Client: The target is an MmcQ/YjbR family DNA-binding protein: MKAGQAAVRKWEAVREFALGLPEAVEDHPWGPEDCVMKVNKKIFVFLGNTDGPQPPGLSVKLKDEALHGHALTAPGAEPTGYGLGRSGWVSVPLGEKGAPSLQVLCEWVEESYRTVALKRHVKELDARIEANG

The starting nanobody, numbered sequentially along its chain, is: QVQLQESGGGLVQAGGSLRLSCTTSGRLPRRAVVSWFRQAPGEEREFVGAILLSIDVTYYADSVKGRFTISRDNAKNTFYLQMNSLKTEDTAVYYCAARSESGGRTEEYYKYWGQGTQVTVSS

Modelled complex:
């Protein structure tokens, strides 16, 4: 499997994970090349798409200081532009050698979701985790 | 309702090493964060470092980065703080603490605390 295909598969897995969270919906506010995940009309993940000229990437909101600091150590990671970095958003490319594992990416997505979602959504997520646990 | 207990403190010469242990009364939640704090006489508690249990990642205060290492042994419900190249400025009571909700480095985010273990670094 070529490196680009592996990044695309990882991107698809993250997208599927994010869609599985309570009340999560996918949207394309800037056209089909730009994918976002929302809960209660708020974005909790920006996902670069796989069909554009740019390699796949993601941006997540990480208010937990330890997760945030760790995310910035990933190859190519940066505070998200347009001032979002001051609110805890981190952008990470997925096509770089040494890109984070799917497990790490899904943990970041879950943290972003928990930061953005309403308490009732987080309680539903917790209930699902305990039932499957 | 998790109980934490530190051990391994003592007297050590500057430049030396010491390993602290933090044993929990049971398994912590998957998303828990276990941290070490320290408090010198007359000072506030300060963050030393943390381990994020969900992804097994560590994070450290700048003052100890490169000298201290956090690890865990899941079979023993124990977390370790390995302290190398100790300085007299590292003299403090060391606490382990845990939180299960997202938060920062300061003590108000941590719900569960051990009673502390004294580390004294002599010159």
């Amino acid at each position: 499997m070529k490196a680009g295909q592996a990044a695309v598969r990882k991107w698809e897995a993250v997208r599927e994970f994010a869609l599985g969270l309570p009340e999560a919906v996918e949207d394309h506010p800037w056209g089909p090349e730009d994918c976002v995940m929302k809960v209660n009309k708020k974005i909790f993940v920006f996902l670069g798409n796989t069909d554009g000229p740019q390699p796949p990437g993601l941006s997540v909101k990480l208010k937990d200081e330890a997760l945030h600091g760790h995310a910035l150590t990933a190859p190519g990671a940066e505070p998200t532009g347009y001032g979002l970095g001051r609110s805890g958003w981190v952008s990470v490319p997925l096509g770089e050698k040494g890109a984070p594992s799917l497990q790490v990416l899904c943990e970041w997505v879950e943290e972003s979701y928990r930061t953005v979602a309403l308490k009732r959504h987080v309680k539903e997520l917790d209930a699902r985790i305990e039932a499957n646990g | 309702q998790v109980q934490l207990q530190e051990s391994g403190g003592g007297l050590v010469q500057a430049g030396g090493s010491l390993r602290l242990s933090c044993t929990t009364s049971g398994r912590l939640p998957r998303r828990a964060v276990v941290s070490w704090f320290r408090q010198a006489p007359g000072e506030e508690r300060e963050f030393v470092g943390a381990i994020l249990l969900s992804i097994d990642v560590t994070y450290y205060a700048d003052s100890v980065k490169g000298r201290f290492t956090i690890s865990r042994d899941n079979a023993k419900n124990t977390f370790y703080l390995q302290m190398n190249s100790l300085k007299t400025e590292d003299t403090a009571v060391y606490y382990c603490a845990a939180r299960s909700e997202s938060g920062g480095r300061t003590e108000e985010y941590y719900k569960y605390w051990g009673q502390g273990t004294q580390v004294t670094v002599s010159s």

Consultant: All structures and binding outcomes here are computed predictions, not experimental measurements.

Client: The first trial makes I55R and V57S in the binder. How does it bind compared with the start?

Consultant: Far more weakly, by prediction. In CDR2, I55 rests against the target's V104 and E107, and V57 against its H70. The variant has no reliable pose, possibly because polar side chains suit this partly nonpolar patch poorly. The start remains the current lead.

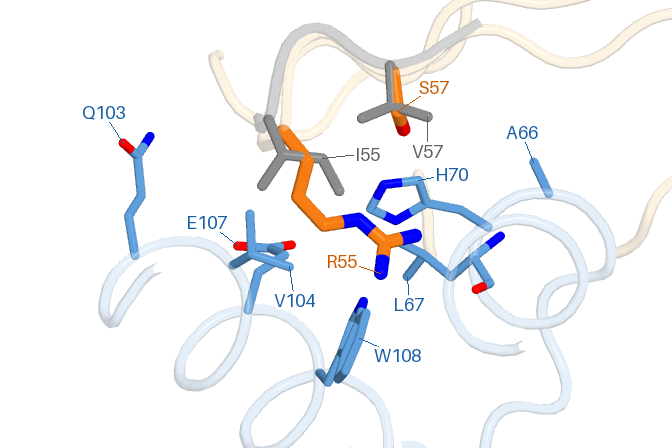
I55R and V57S overlaid on the starting pose, with old side chains gray, new ones orange and target residues, including H70, V104 and E107, blue. In every panel, a dashed line is a polar contact in that particular model; the discussion ignores those that don't recur across predictions.

Client: Suppose R30K and G104N are present. Is it a better or poorer binder?

Consultant: A much poorer one is predicted. R30 in CDR1 forms salt bridges with the target's E107 and E110, while G104 in CDR3 grazes its E65. Lysine keeps the charge but changes the geometry, and asparagine restricts the backbone more than glycine. With no dependable pose, either could be responsible.

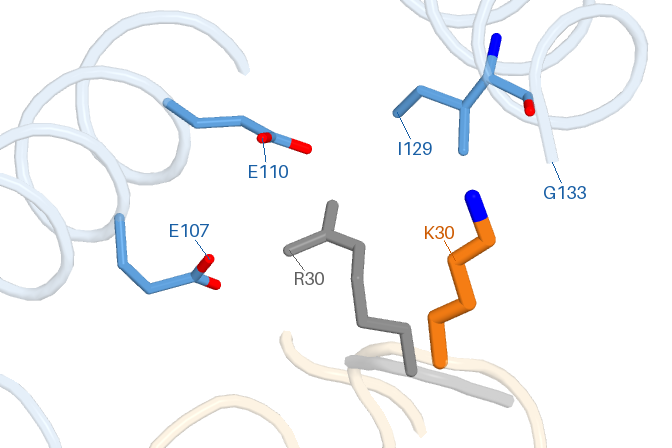
R30K overlaid on the starting pose, near target E107 and E110.

Client: Is T58A likely to gain or lose affinity?

Consultant: Neither; predicted affinity about holds. This CDR2 position has no lasting target contact as threonine or alanine, which may explain the tolerance. The binder's I55 picks up a contact with target H70, but the current lead stays.

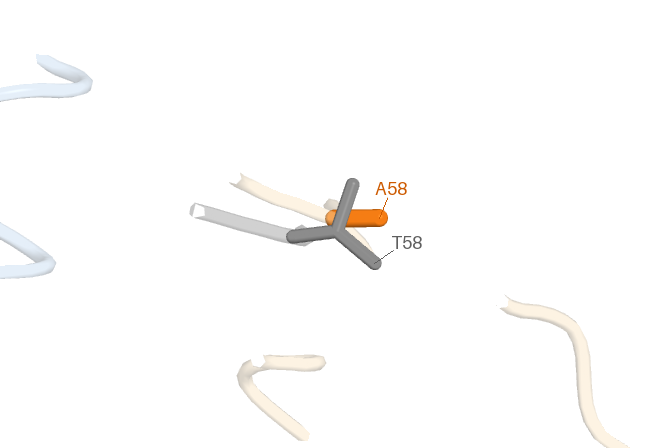
T58A, with no target residue close enough to draw.

Client: After R31Q, does the binder bind more or less avidly?

Consultant: Far less avidly, the prediction suggests. R31 in CDR1 bridges to the target's E107, E110 and E111, and lies against its R114 despite their like charges. Neutral glutamine cannot form salt bridges, which probably explains why no clear pose emerges.

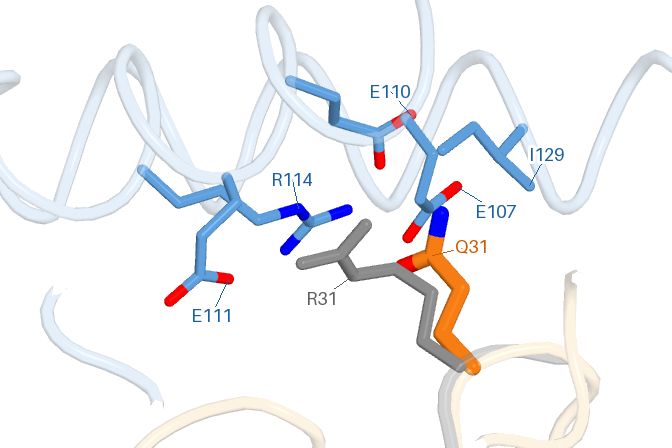
R31Q overlaid on the starting pose, near target E107, E110, E111 and R114.

Client: Does S102R improve or worsen the fit at the interface?

Consultant: Modelled binding worsens greatly. S102 in CDR3 sits against the target's D64 and hydrogen bonds to its E111. Arginine would complement their charge, yet the variant cannot be placed reliably, so the space may be too tight for it.

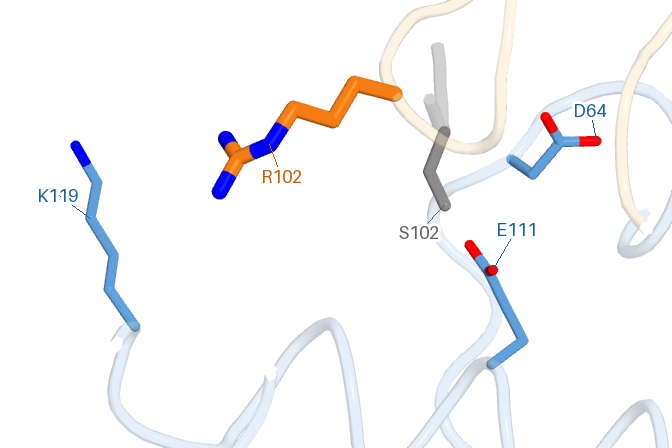
S102R overlaid on the starting pose, near target D64 and E111.

Client: Up, down or flat: binding after R30N with V57Y?

Consultant: Far down in the prediction, with no settled pose. Asparagine removes the charge that pairs with target E107 and E110, and tyrosine puts a large ring where valine meets target H70. Lost attraction and crowding are both plausible, and this trial cannot separate them.

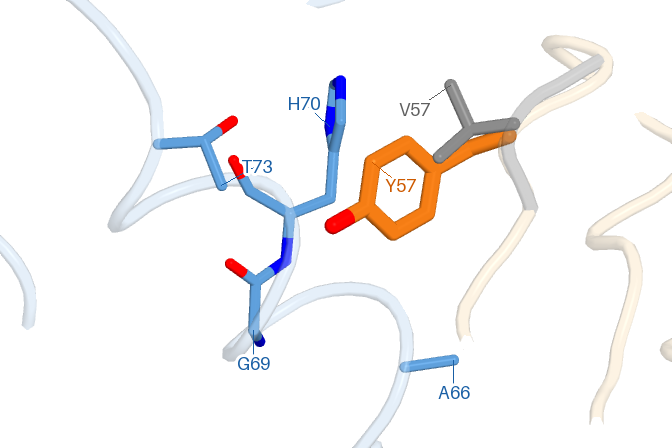
V57Y overlaid on the starting pose, near target A66, G69 and H70.

Client: How does the variant with S54Q and I55W compare with the current lead?

Consultant: It is predicted to bind much more weakly. S54 in CDR2 hydrogen bonds to the target's E107, and I55 fits against that residue and V104. Both replacements are larger and may overfill the space along this helix, though there is no trustworthy pose to confirm it.

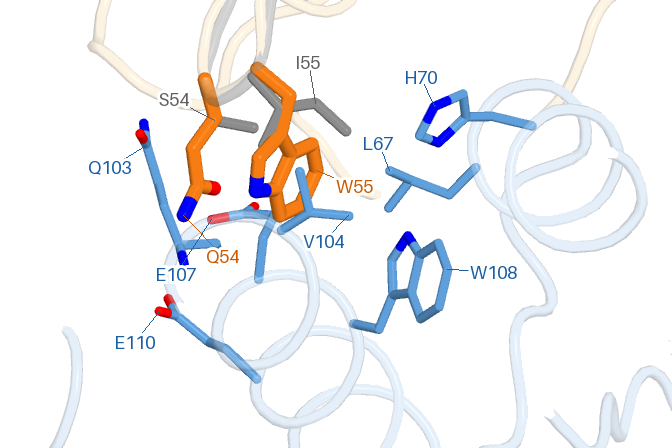
S54Q and I55W overlaid on the starting pose, near target Q103, V104 and E107.

Client: Suppose it carries Y59I and S102K. Is it a better or poorer binder?

Consultant: A far poorer one, as modelled, and its placement is uncertain. Y59 in CDR2 covers the target's G69, which isoleucine may not reach. Lysine, like arginine earlier, puts a long positive chain where serine fits beside target D64 and E111, and that alone might explain the loss.

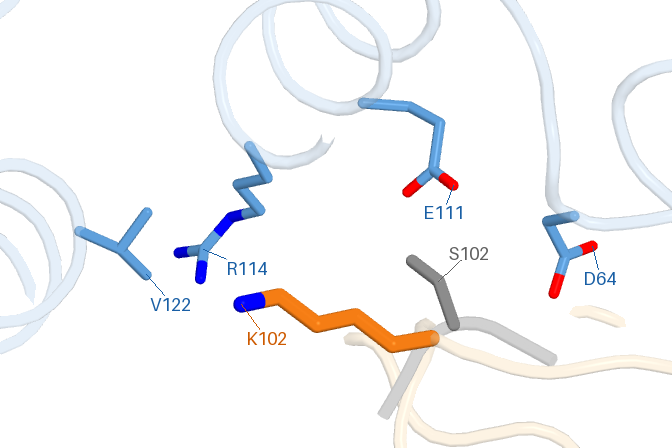
S102K overlaid on the starting pose, near target D64, E111 and R114.

Client: Are L52V and V57L together likely to gain or lose affinity?

Consultant: They are expected to lose a great deal. L52 in CDR2 touches the target's A66 and L67, and V57 its H70. Both positions stay hydrophobic, yet no convincing pose results. Shape may matter, with leucine perhaps too long at 57, but neither substitution is tested alone.

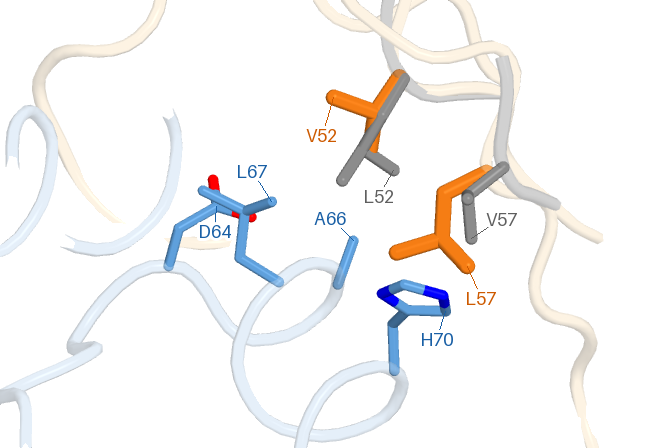
L52V and V57L overlaid on the starting pose, near target A66, L67 and H70.

Client: After R99Y, is binding more or less avid?

Consultant: Much less avid, by prediction. R99 in CDR3 forms a salt bridge with D64 in a target loop. Tyrosine brings bulk without positive charge, and the missing ion pair may be why the variant finds no definite pose.

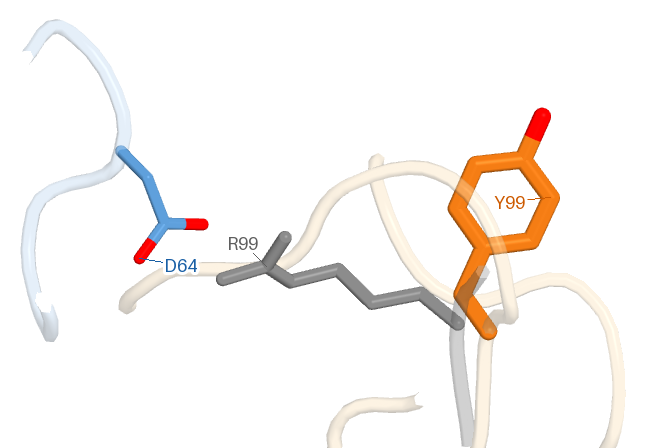
R99Y overlaid on the starting pose, near target D64.

Client: What does R31S do to complementarity?

Consultant: Computed binding worsens sharply, with no reliable pose. Serine has neither the reach nor the charge to replace arginine among the target's E107, E110 and E111. Together with the glutamine result, this suggests that polarity alone is insufficient here.

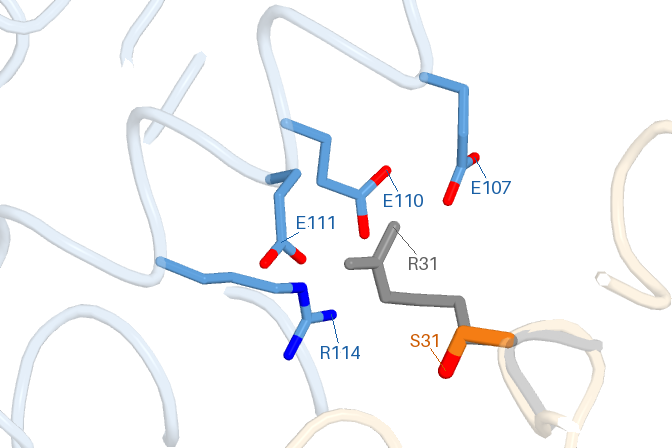
R31S overlaid on the starting pose, near target E107, E110, E111 and R114.

Client: Up, down or flat: binding after the binder's K111E?

Consultant: Up, in the prediction. Neither lysine nor glutamate at this CDR3 position touches the target steadily. Elsewhere, the binder's I55 gains a contact with target Q103, but the contacts do not really explain the improvement. K111E is carried forward into the current lead.

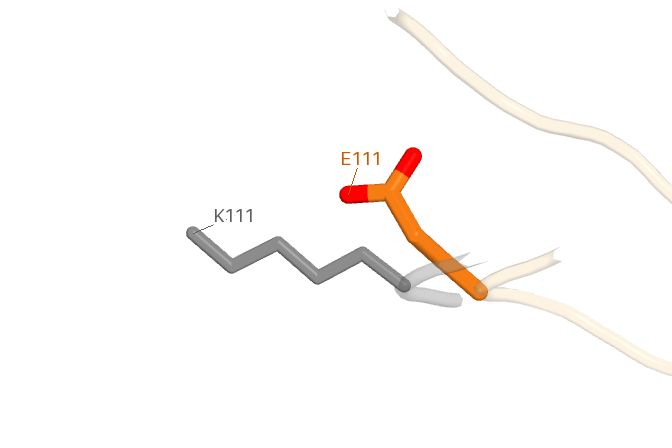
The binder's K111E, with no target residue close enough to draw.

Client: With L52A and R105L added, how does it bind compared with the current lead?

Consultant: Far more tightly, as modelled. In CDR3, R105 lies against the target's E65, making a salt bridge and a backbone hydrogen bond. Leucine loses the bridge, keeps the other contacts and also reaches target A66. Meanwhile, A52 keeps target L67 but gives up A66. The binder's Y59 also leaves A66, and its I55 gains L67.

Leucine may take over covering A66 while alanine lets CDR2 settle, but the credit belongs to the pair. Both join the current lead.

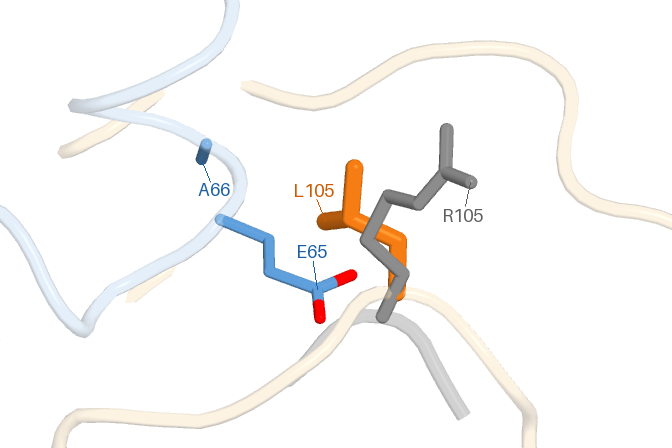
R105L beside target E65 and A66.

Client: Suppose V57A and T58A are added. Is it a better or poorer binder?

Consultant: A better one is predicted. A57 still rests on the target's H70, A58 only brushes it as threonine does, and the binder's I55 now reaches it too. Against that, R31 loses its salt bridge and S54 its hydrogen bond to target E107, and A52 leaves target L67.

Smaller side chains may seat CDR2 better around H70. T58A alone changes little in the starting design, which points toward V57A, though the background differs. Both enter the current lead.

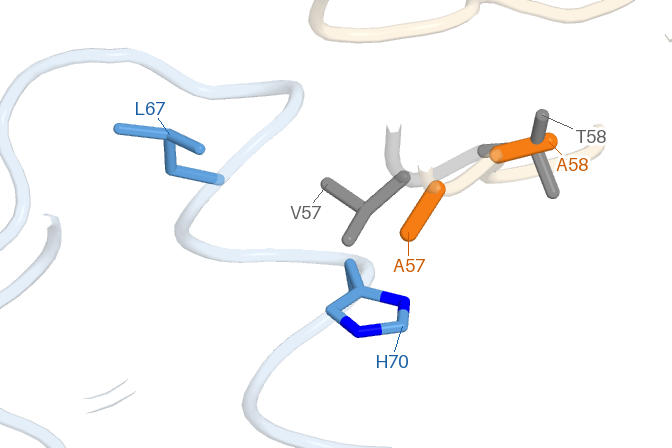
V57A and T58A beside target L67 and H70.

Client: Is R99S likely to gain or lose affinity?

Consultant: It is predicted to lose heavily. Serine cannot keep the salt bridge with target D64, and the pose becomes uncertain. Small serine and large tyrosine both fare badly, so the missing charge is a likelier cause than size.

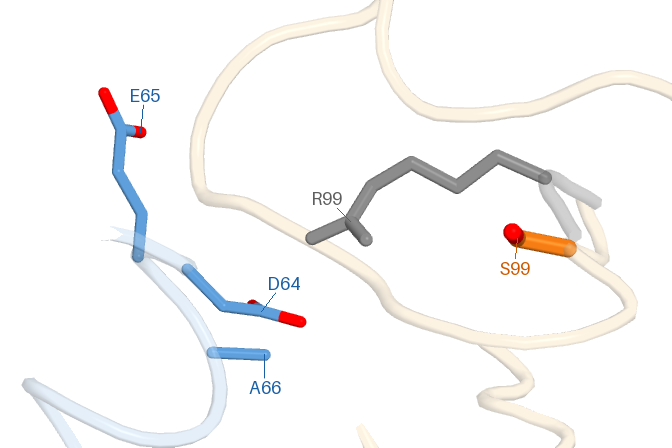
R99S with target D64, E65 and A66.

Client: After A58G, does it bind more or less avidly?

Consultant: Apparently neither; modelled binding looks about the same. Alanine and glycine both merely skim the target's H70, so the methyl group probably contributes little. The current lead keeps A58.

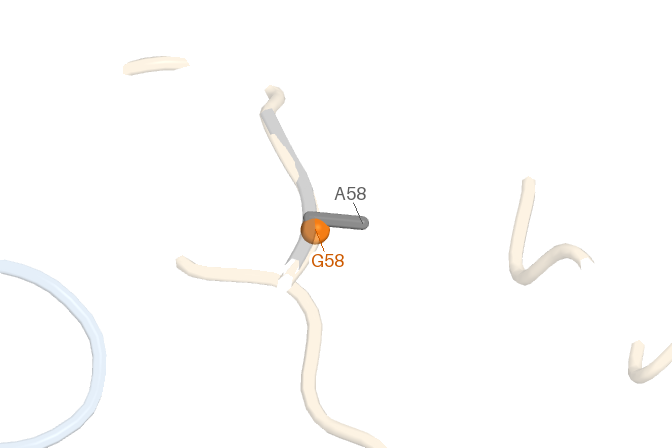
A58G, with no target residue close enough to draw.

Client: Do S54G and R99L improve or worsen the fit?

Consultant: Predicted binding worsens greatly, and no firm pose remains. In the current lead, S54 leans on target E107 and makes a backbone hydrogen bond with target Q103. Glycine may loosen that, but leucine also removes R99's bridge to target D64, which could suffice given the other substitutions there.

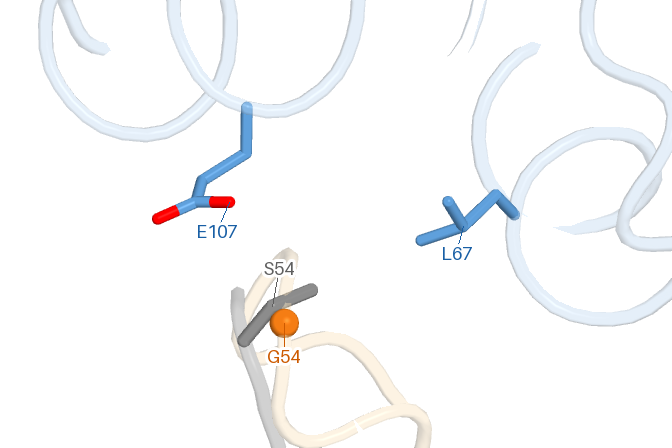
S54G overlaid on the current lead's pose, near target L67 and E107.

Client: Which design is best overall?

Consultant: The one carrying L52A, V57A, T58A, R105L and K111E, predicted to bind far better than the start: QVQLQESGGGLVQAGGSLRLSCTTSGRLPRRAVVSWFRQAPGEEREFVGAIALSIDAAYYADSVKGRFTISRDNAKNTFYLQMNSLKTEDTAVYYCAARSESGGLTEEYYEYWGQGTQVTVSS

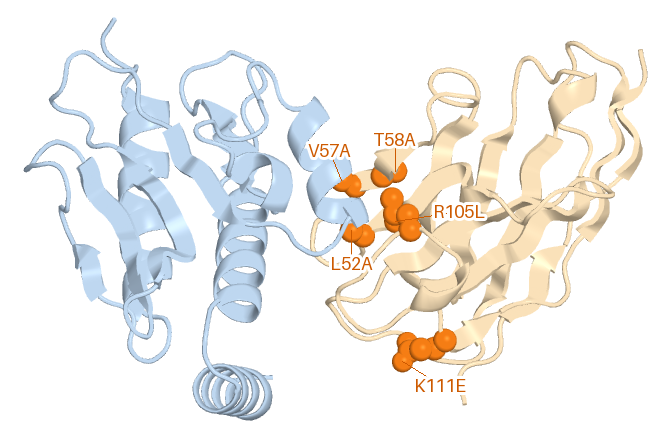
The final complex, with the target pale blue, the binder pale orange and side chains that differ from the start as orange spheres.

Client: What does this target want from a binder?

Consultant: The predictions favor arginines facing its acidic residues: in the final design, R30 pairs with target E107 and E110, R31 with target E111, and R99 with target D64. Single substitutions support R31 and R99, whereas R30 changes only alongside other positions.

They also favor compact nonpolar packing. The binder's I55 meets target L67, H70, V104 and E107, its A57 meets H70, and its Y59 covers G69 and H70. In CDR3, a small S102 hydrogen bonds to target E111, while G103 and L105 hold target E65 through backbone hydrogen bonds. L105, favored together with A52, also joins the binder's V33 against target A66.

At the margins, binder position 58 tolerates threonine, alanine or glycine, and glutamate is favored over lysine at binder position 111 for no evident reason. The predictions argue most clearly against neutralizing the binder's R31 or R99, or putting a long positive side chain at 102. More tentatively, since the evidence comes from paired substitutions, they discourage extra bulk at 54, 55 and 57.